# Nanobody design against Listeria prophage P1 protein 11

The target is prophage P1 protein 11, a phage transcription regulator from Listeria. The sequence used here may represent a single domain.

Target sequence: MNDHELIFERLYFLLRERNLTMNRLATLSGLRQSTLSSLEARPTGVPKADTIRLICQALEISVHEFLDFPPYNEVER

Starting binder, a 124-residue nanobody (VHH): EVQLVESGGGLVQPGGSLRLSCAASGRTVNILEMGWYRQAPGKGRELVAGIGPATGLKGYADSVKGRFTISRDNAKNTLYLQMNSLRPEDTAVYYCAFRKFGGFSDDLDDYAYWGQGTLVTVSS

Folding the sequences together gives this model.
């Protein structure tokens, strides 16, 4: 599938579990809200590894846990 | 343009079950989440359950975990909410909503398609 859809669906799932808004995530991660909103709004927008790391730090999870869902947690043959 | 039509609401006794359906028509592109929301009288609208169309990830409000199950049938373009062990506090108007990308998590009024709602009343 599209990585943009996969990554942002996962992100919103995690935000809901923690009762966080995107604005609060930006504050906790030190990212600009406009950076996150632009990535979410673009159909090809995928955060770079450093952005994912900062998001995960704010969410208090590892990058491994963030990506622990199909297809990122499996290898297709 | 997406149109959503809910059905399956009604009056049910505590401990009973209902299954809500949300029939979607139109183009369902650029959808971040397919979900059920509810609004009790005098209260705000709250998320009950959501499913990610690309990931299949499901999320539930704490108050309904273990009792409600969200699912969908892609062939029928229909979203379901199976509600078991219903309680009086589950009484609300239930809305089907498809959230679009581009709206942030707190901008539902501008970036979601909404159904008209179906009333669920849980009363002895």
């Amino acid at each position: 599938m599209n990585d943009h859809e996969l990554i942002f669906e996962r992100l919103y799932f995690l935000l809901r579990e923690r009762n966080l808004t995107m604005n609060r995530l930006a504050t906790l991660s030190g990212l600009r809200q406009s950076t996150l909103s632009s990535l979410e709004a673009r159909p090809t927008g995928v955060p770079k590894a450093d952005t994912i790391r900062l998001i995960c730090q704010a969410l208090e999870i590892s990058v491994h846990e963030f990506l622990d869902f199909p297809p990122y947690n499996e290898v297709e043959r | 343009e997406v149109q959503l039509v809910e059905s399956g609401g009604g009056l049910v006794q505590p401990g009973g079950s209902l299954r809500l359906s949300c029939a979607a028509s139109g183009r369902t592109v650029n959808i971040l989440e397919m979900g059920w929301y509810r609004q009790a009288p005098g209260k705000g609208r709250e998320l009950v359950a959501g499913i990610g169309p690309a990931t299949g990830l499901k999320g539930y409000a704490d108050s309904v975990k273990g009792r409600f199950t969200i699912s969908r049938d892609n062939a029928k373009n229909t979203l379901y909410l199976q509600m078991n062990s219903l309680r009086p506090e589950d009484t609300a108007v239930y809305y089907c909503a498809f959230r679009k990308f581009g709206g942030f998590s707190d901008d539902l009024d501008d970036y979601a398609y909404w159904g008209q709602g179906t009333l669920v009343t849980v009363s002895s």

The site is largely helical. One stretch of the target presents acidic E5 and E9, aromatic F8, Y12 and F13, and basic R10 and R16, while M22, S37, E40 and the loop residue F69 extend the surface. Numbering is sequential along each chain and follows no antibody scheme. All structures and binding outcomes here are computational estimates, and none has been measured.

Each step makes one or more replacements in the baseline, meaning the best design up to that point.

## Step 1: P53E

With P53E, the binder's predicted affinity for the target falls sharply. P53 in CDR2 rests against target E9. The variant yields no reliable pose, so the cause is an inference: glutamate would put one negative charge beside another while removing a ring that restrains the loop. Proline stays.

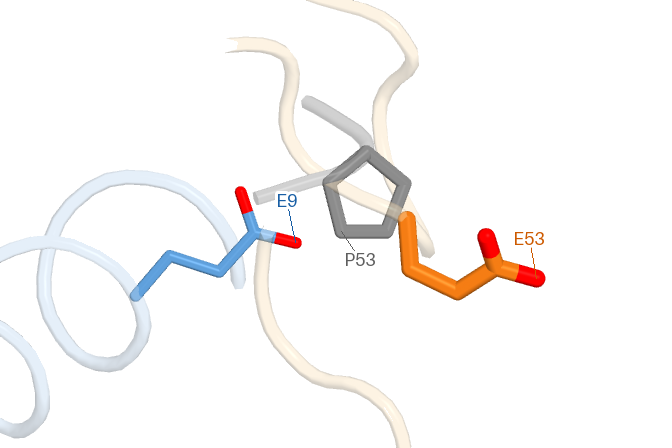
P53E beside target E9, with the old side chain gray, the new one orange and target residues blue, as in all close-ups. Throughout, dashed lines are the polar contacts of just the one model drawn; the text follows the consensus of the predictions, so the two can differ.

## Step 2: F101Y

F101Y is a predicted setback. In CDR3, F101 lies against target H4 and E5, whereas tyrosine only grazes these residues and F8, E9 and E40. Binder T55 also loses its contact with target F69. The added hydroxyl may keep the ring from seating closely, and the baseline keeps phenylalanine.

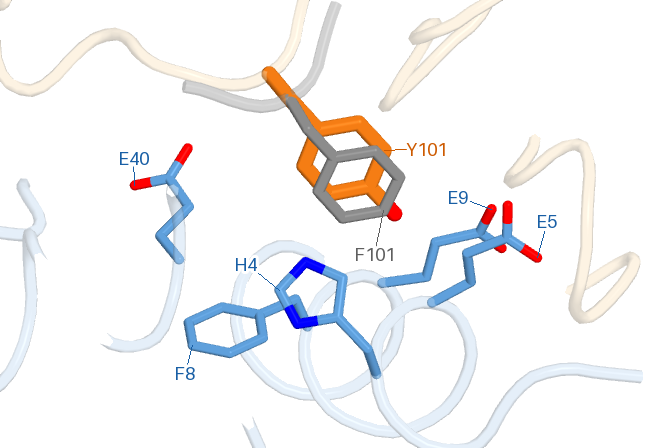
F101Y among target H4, E5, F8, E9 and E40.

## Step 3: L32Y

Introducing L32Y leaves the computed affinity about the same. L32 in CDR1 touches target F8, E9 and Y12. Tyrosine keeps only Y12, but binder F101 picks up F8, which may offset the loss. The replacement is not carried forward.

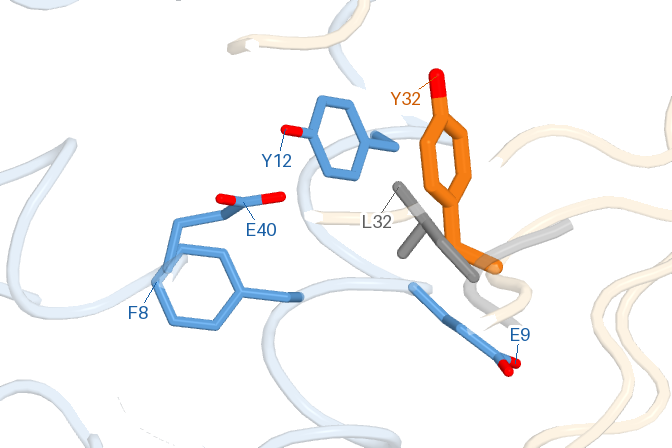
L32Y with target F8, E9, Y12 and E40.

## Step 4: L57V

Once L57V is made, the binder is expected to grip more loosely than the baseline. L57 in CDR2 leans on target R10 and F13. The variant cannot be placed with confidence, but valine, shorter and branched nearer the backbone, plausibly fails to reach that surface. Leucine remains.

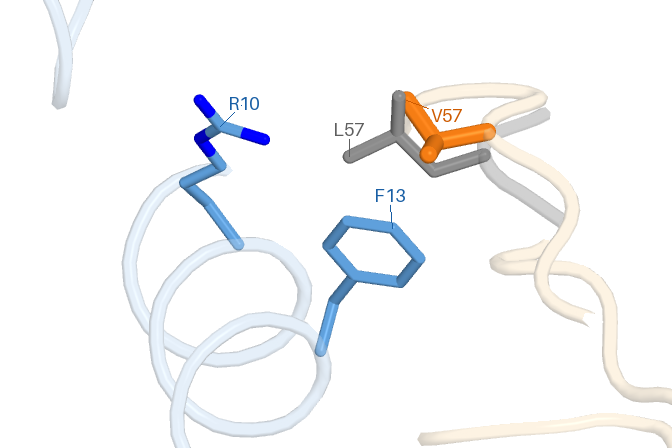
L57V next to target R10 and F13.

## Step 5: G102A

With G102A, modelled affinity drops steeply. G102 in CDR3 hydrogen-bonds through its backbone to target E40, and the alanine variant has no dependable pose to compare. Even a methyl group may crowd this spot, or the loop may need backbone angles that suit glycine. The starting design is still the baseline.

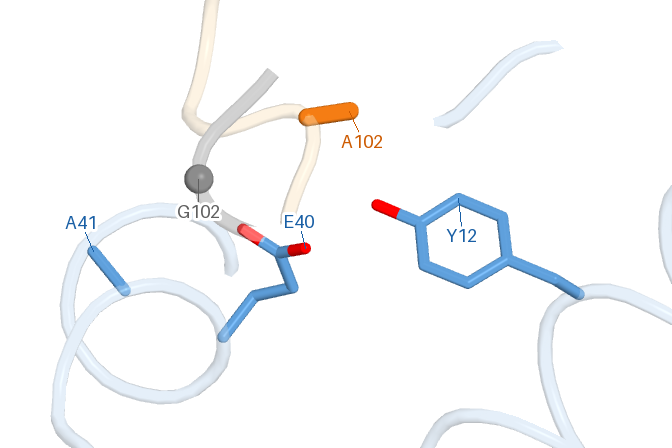
G102A laid onto the earlier design's pose, near target Y12, E40 and A41.

## Step 6: G59Q

G59Q is a predicted improvement. G59 in CDR2 scarcely reaches target F13. Glutamine lies against F13 and R16, hydrogen-bonding to R16 and to the backbone of F13, while binder F101 gains contact with target F8. A long, neutral side chain with a polar tip appears to fill unused space. G59Q enters the baseline.

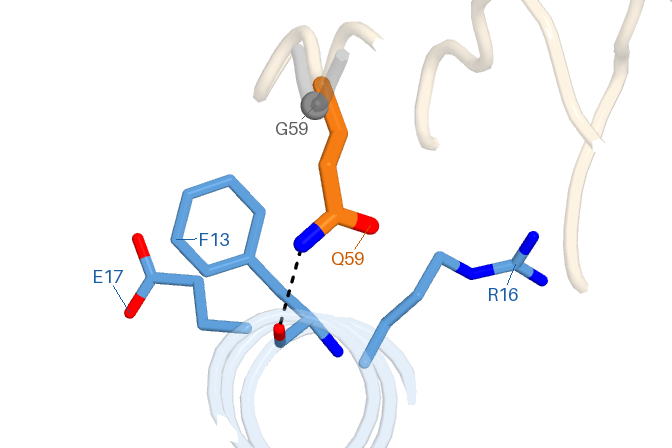
G59Q beside target F13, R16 and E17.

## Step 7: G52F

Introducing G52F raises the predicted affinity. G52, also in CDR2, only brushes target E9, while phenylalanine settles against E9, Y12 and F13. Covering this partly aromatic patch probably outweighs the contact lost between binder F101 and target F8. The baseline now carries G52F/G59Q.

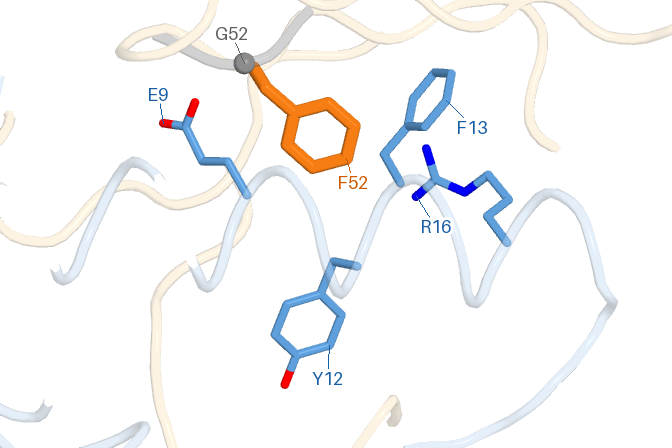
G52F with target E9, Y12, F13 and R16.

## Step 8: Q59F

After Q59F, the modelled grip is about as tight as the baseline's. Phenylalanine still lies against target R16 but gives up glutamine's hydrogen bonds and its contact with F13. Meanwhile binder E33 gains packing against R16 and framework Y37 hydrogen-bonds to it, perhaps in compensation. Q59 is retained.

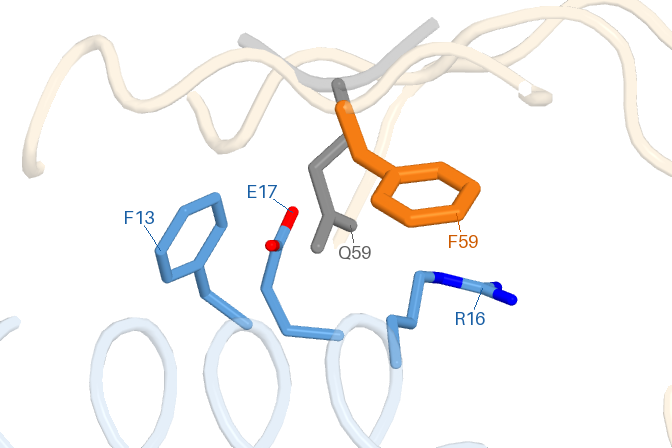
Q59F near target F13, R16 and E17.

## Step 9: T55W

With T55W, predicted affinity falls a long way. T55 in CDR2 touches target L6, E9 and F69, and hydrogen-bonds to E9 through both backbone and side chain. Tryptophan keeps the backbone bond and spreads over E9, R10, F13 and F69, but loses L6 and the side-chain bond.

Binder L57 also leaves target R10, and Q59 loses its bond to the F13 backbone. The bulky ring seems to disturb its neighbours, at a cost that a new backbone bond from binder G103 to target Y12 does not repay. Threonine stays.

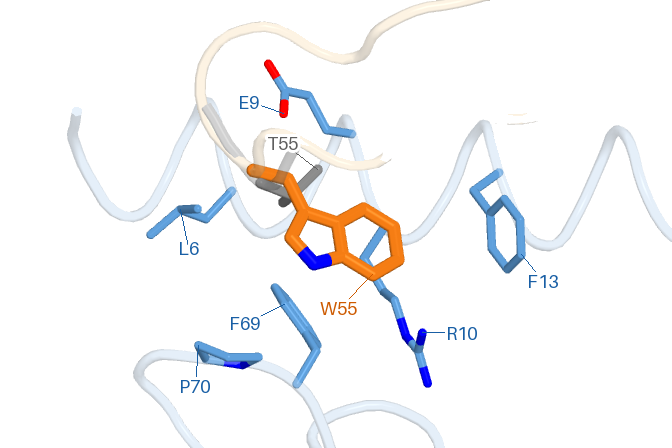
T55W among target L6, E9, R10, F13, F69 and P70.

## Step 10: F101E

F101E is a computed setback. In this baseline, F101 rests on target E5 and E40, and glutamate trades those contacts for a hydrogen bond to H4. Losing the ring and adding negative charge near acidic residues are both likely costs. The replacement is dropped.

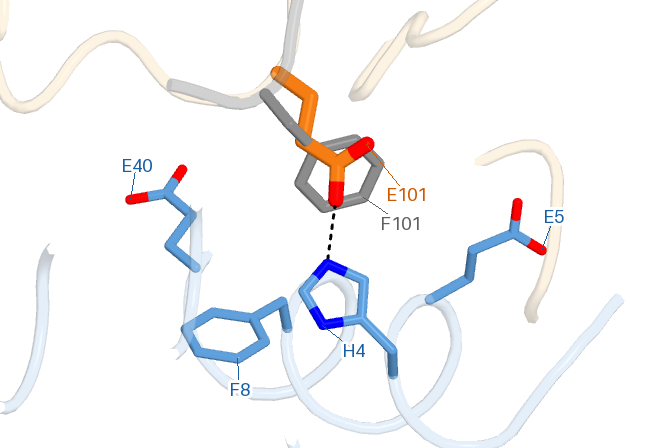
F101E with target H4, E5, F8 and E40.

## Step 11: T55L/Q59I

Introducing T55L/Q59I lowers the predicted affinity. L55 keeps threonine's packing partners and backbone bond and adds target R10, but has no hydroxyl for E9. I59 touches target R16 and E17 without glutamine's hydrogen bonds or F13 contact. Elsewhere, binder F101 gains target H4 and F8, while L57 loses R10. The missing hydrogen bonds may matter, though neither replacement is tested alone. Neither is kept.

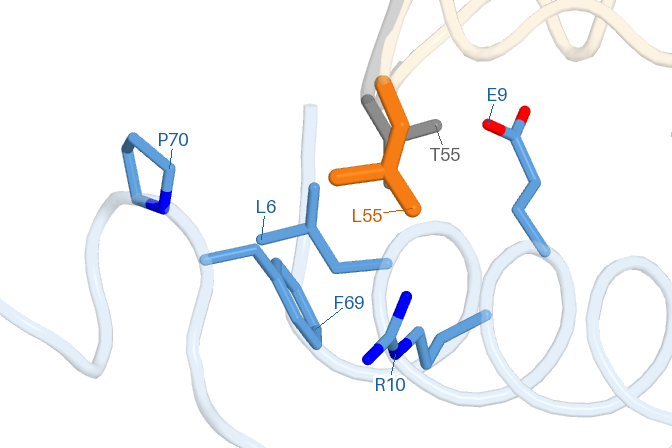
T55L among target L6, E9, R10, F69 and P70.

## Step 12: F101H/G102K

Once F101H/G102K is made, the binder is predicted to hold the target less tightly. H101 makes no lasting contact where phenylalanine meets target E5 and E40. K102 merely skims E40, replacing glycine's backbone bond without forming the salt bridge its charge might suggest. Either change could explain the loss, and the baseline stands.

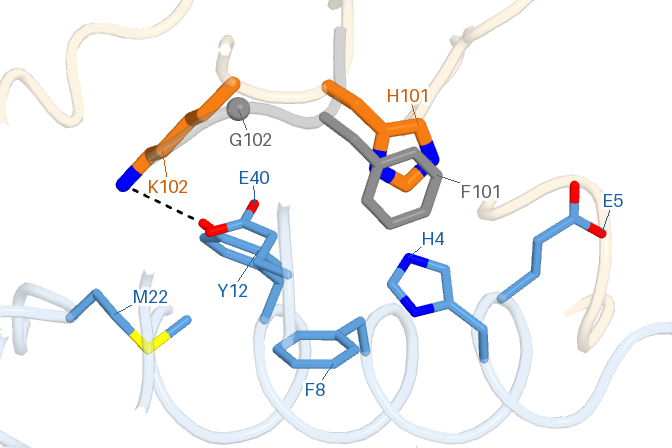
F101H/G102K with target H4, E5, F8, Y12, M22 and E40.

## Step 13: L32F/S105G

With L32F/S105G, computed affinity rises. L32 touches target E9 and Y12, while F32 lies against Y12 alone. In CDR3, S105 has no stable partner, but G105 makes a backbone hydrogen bond to Y12, possibly because glycine lets the loop bend closer.

Binder Y37 also gains a hydrogen bond to target R16, F101 adds H4 and F8, and F104 loses Q33. The benefit belongs to the pair, since neither replacement is isolated, and both join the baseline.

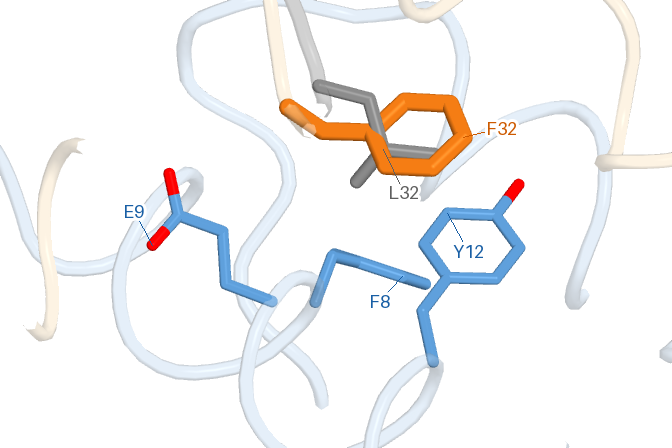
L32F beside target F8, E9 and Y12.

## Step 14: T55S/F101R

T55S/F101R is a large predicted setback. S55 preserves the hydrogen bonds to target E9 and the contact with F69, but loses L6. R101 touches only target E5, forming a salt bridge, where phenylalanine spans H4, E5, F8 and E40.

Binder Y37 loses its bond to target R16, P53 its contact with E9, and F104 its backbone bond to E40. This step alone cannot divide the cost between the replacements, and the pair is set aside.

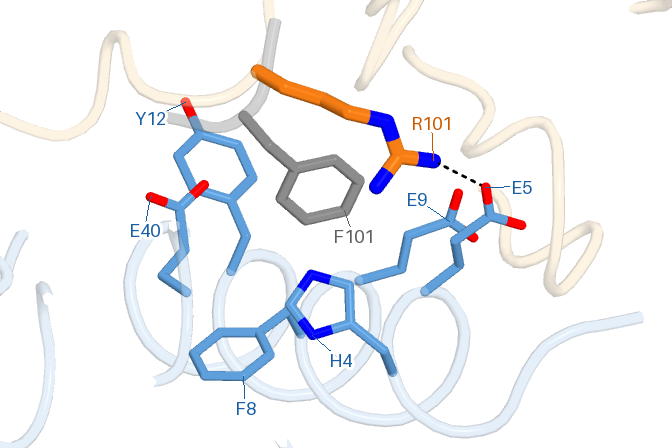
F101R with target H4, E5, F8, E9, Y12 and E40.

## Step 15: F101R

Introducing F101R alone greatly reduces the predicted affinity. Arginine makes a hydrogen bond to target H4 and a salt bridge to E5, but the ring's broad packing disappears. Binder G102 and F104 lose their backbone bonds to target E40, and P53 leaves E9.

Phenylalanine probably helps position CDR3 in a way that a matching charge cannot. F101R is enough to account for the loss in step 14, and it is discarded.

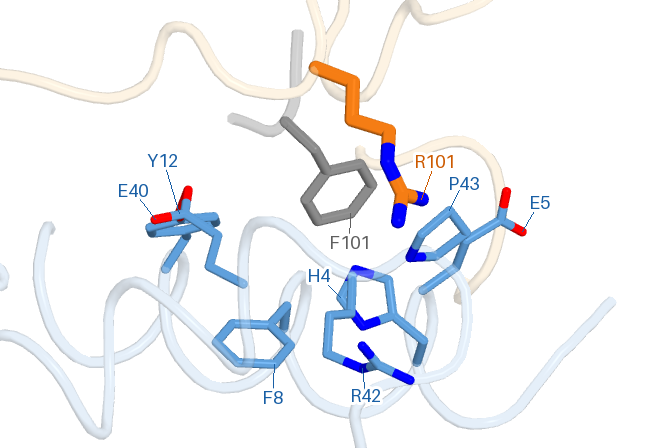
F101R among target H4, E5, F8, Y12, E40, R42 and P43.

## Step 16: T55S

After T55S alone, the expected grip is about equal to the baseline's. Serine retains the backbone and side-chain bonds to target E9 and still touches F69. Losing its contact with L6, and that of binder P53 with E9, costs little, which suggests that threonine's hydroxyl matters more than its methyl group. The baseline keeps T55.

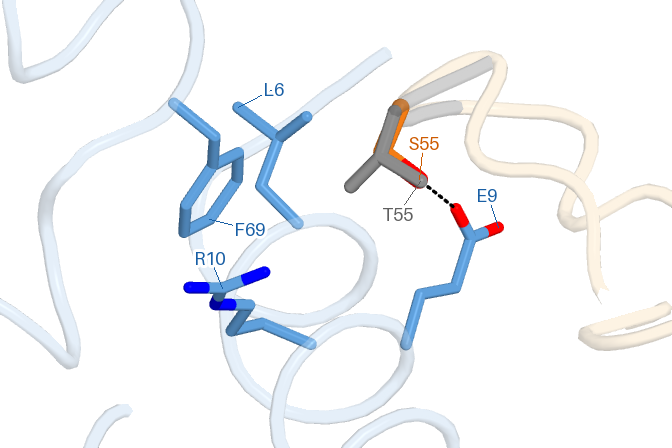
T55S near target L6, E9, R10 and F69.

## Step 17: R99Y

With R99Y, modelled affinity falls. R99 in CDR3 sits close to the like-charged target R16, and tyrosine removes that apparent repulsion while hardly reaching R16 itself. Binder E33 gains packing against R16, but framework L47 loses it, F101 leaves target F8, and F104 loses its backbone bond to E40. Arginine may support the surrounding loop arrangement, and it stays.

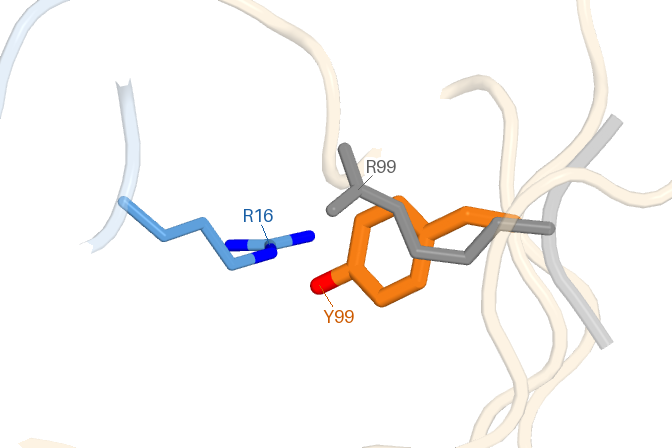
R99Y beside target R16.

## Step 18: T28I

T28I is neutral in the prediction. Neither threonine nor isoleucine at this CDR1 position makes a persistent contact with the target, consistent with a location outside the interface. The replacement is not adopted.

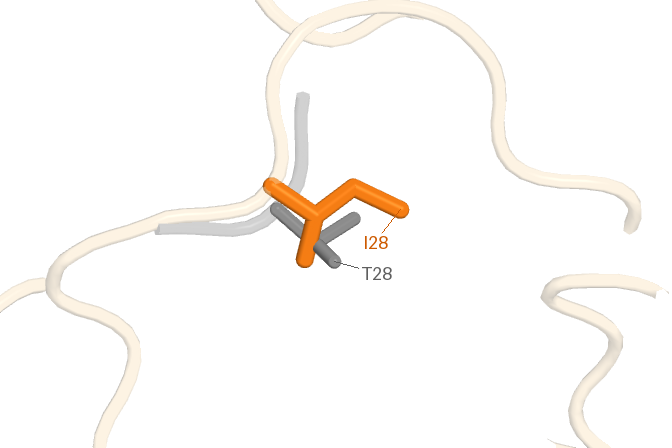
T28I, with no target residue close enough to be drawn.

## Step 19: Q59K

Introducing Q59K weakens predicted binding. Glutamine lies against target F13 and R16 and hydrogen-bonds to the F13 backbone, whereas lysine touches only E17, without a salt bridge. The positive charge of R16 may push it away from glutamine's place. Q59 remains.

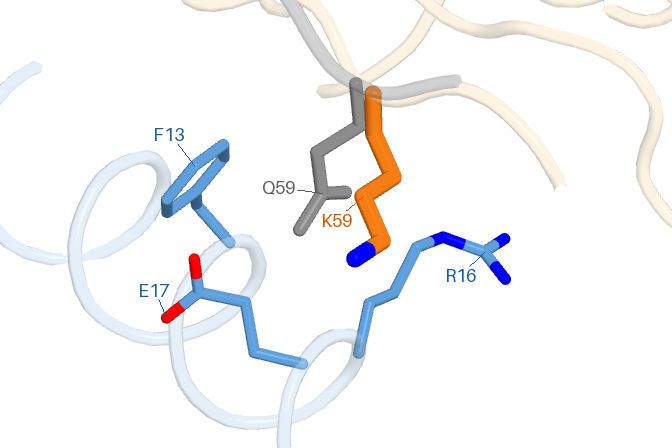
Q59K with target F13, R16 and E17.

## The final design

The best design is the baseline reached in step 13, L32F/G52F/G59Q/S105G. It is predicted to bind far better than the starting nanobody, and its interface is modelled with confidence.

Final sequence: EVQLVESGGGLVQPGGSLRLSCAASGRTVNIFEMGWYRQAPGKGRELVAGIFPATGLKQYADSVKGRFTISRDNAKNTLYLQMNSLRPEDTAVYYCAFRKFGGFGDDLDDYAYWGQGTLVTVSS

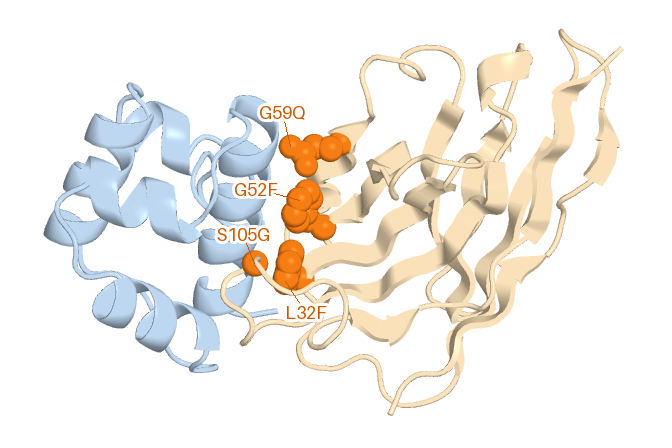
The whole final complex, with the target pale blue, the binder pale orange and the side chains that differ from the start as orange spheres.

## What this target wants from a binder

The predictions favor close coverage of target E9, Y12, F13 and R16, much of it by CDR2. That means an aromatic ring at binder position 52, proline at 53, a small hydroxyl-bearing residue at 55 and leucine's reach at 57. Glutamine suits position 59, with phenylalanine about as good. Binder E33, Y37 and L47 surround target R16, although their individual contributions are untested.

In CDR3, the predictions favor phenylalanine at 101, spread across target H4, E5, F8 and E40, and glycine at 102, whose backbone bonds to E40, as does that of F104. Phenylalanine at CDR1 position 32 and glycine at 105 are favored as a pair, both meeting target Y12.

The predictions argue against glutamate at binder position 53, tryptophan at 55, valine at 57, lysine at 59, a more polar or charged residue at 101 and an added side chain at 102. Charge alone is a poor guide here: a new salt bridge at 101 and the removal of a like charge at 99 both come with lost contacts elsewhere and weaker computed binding.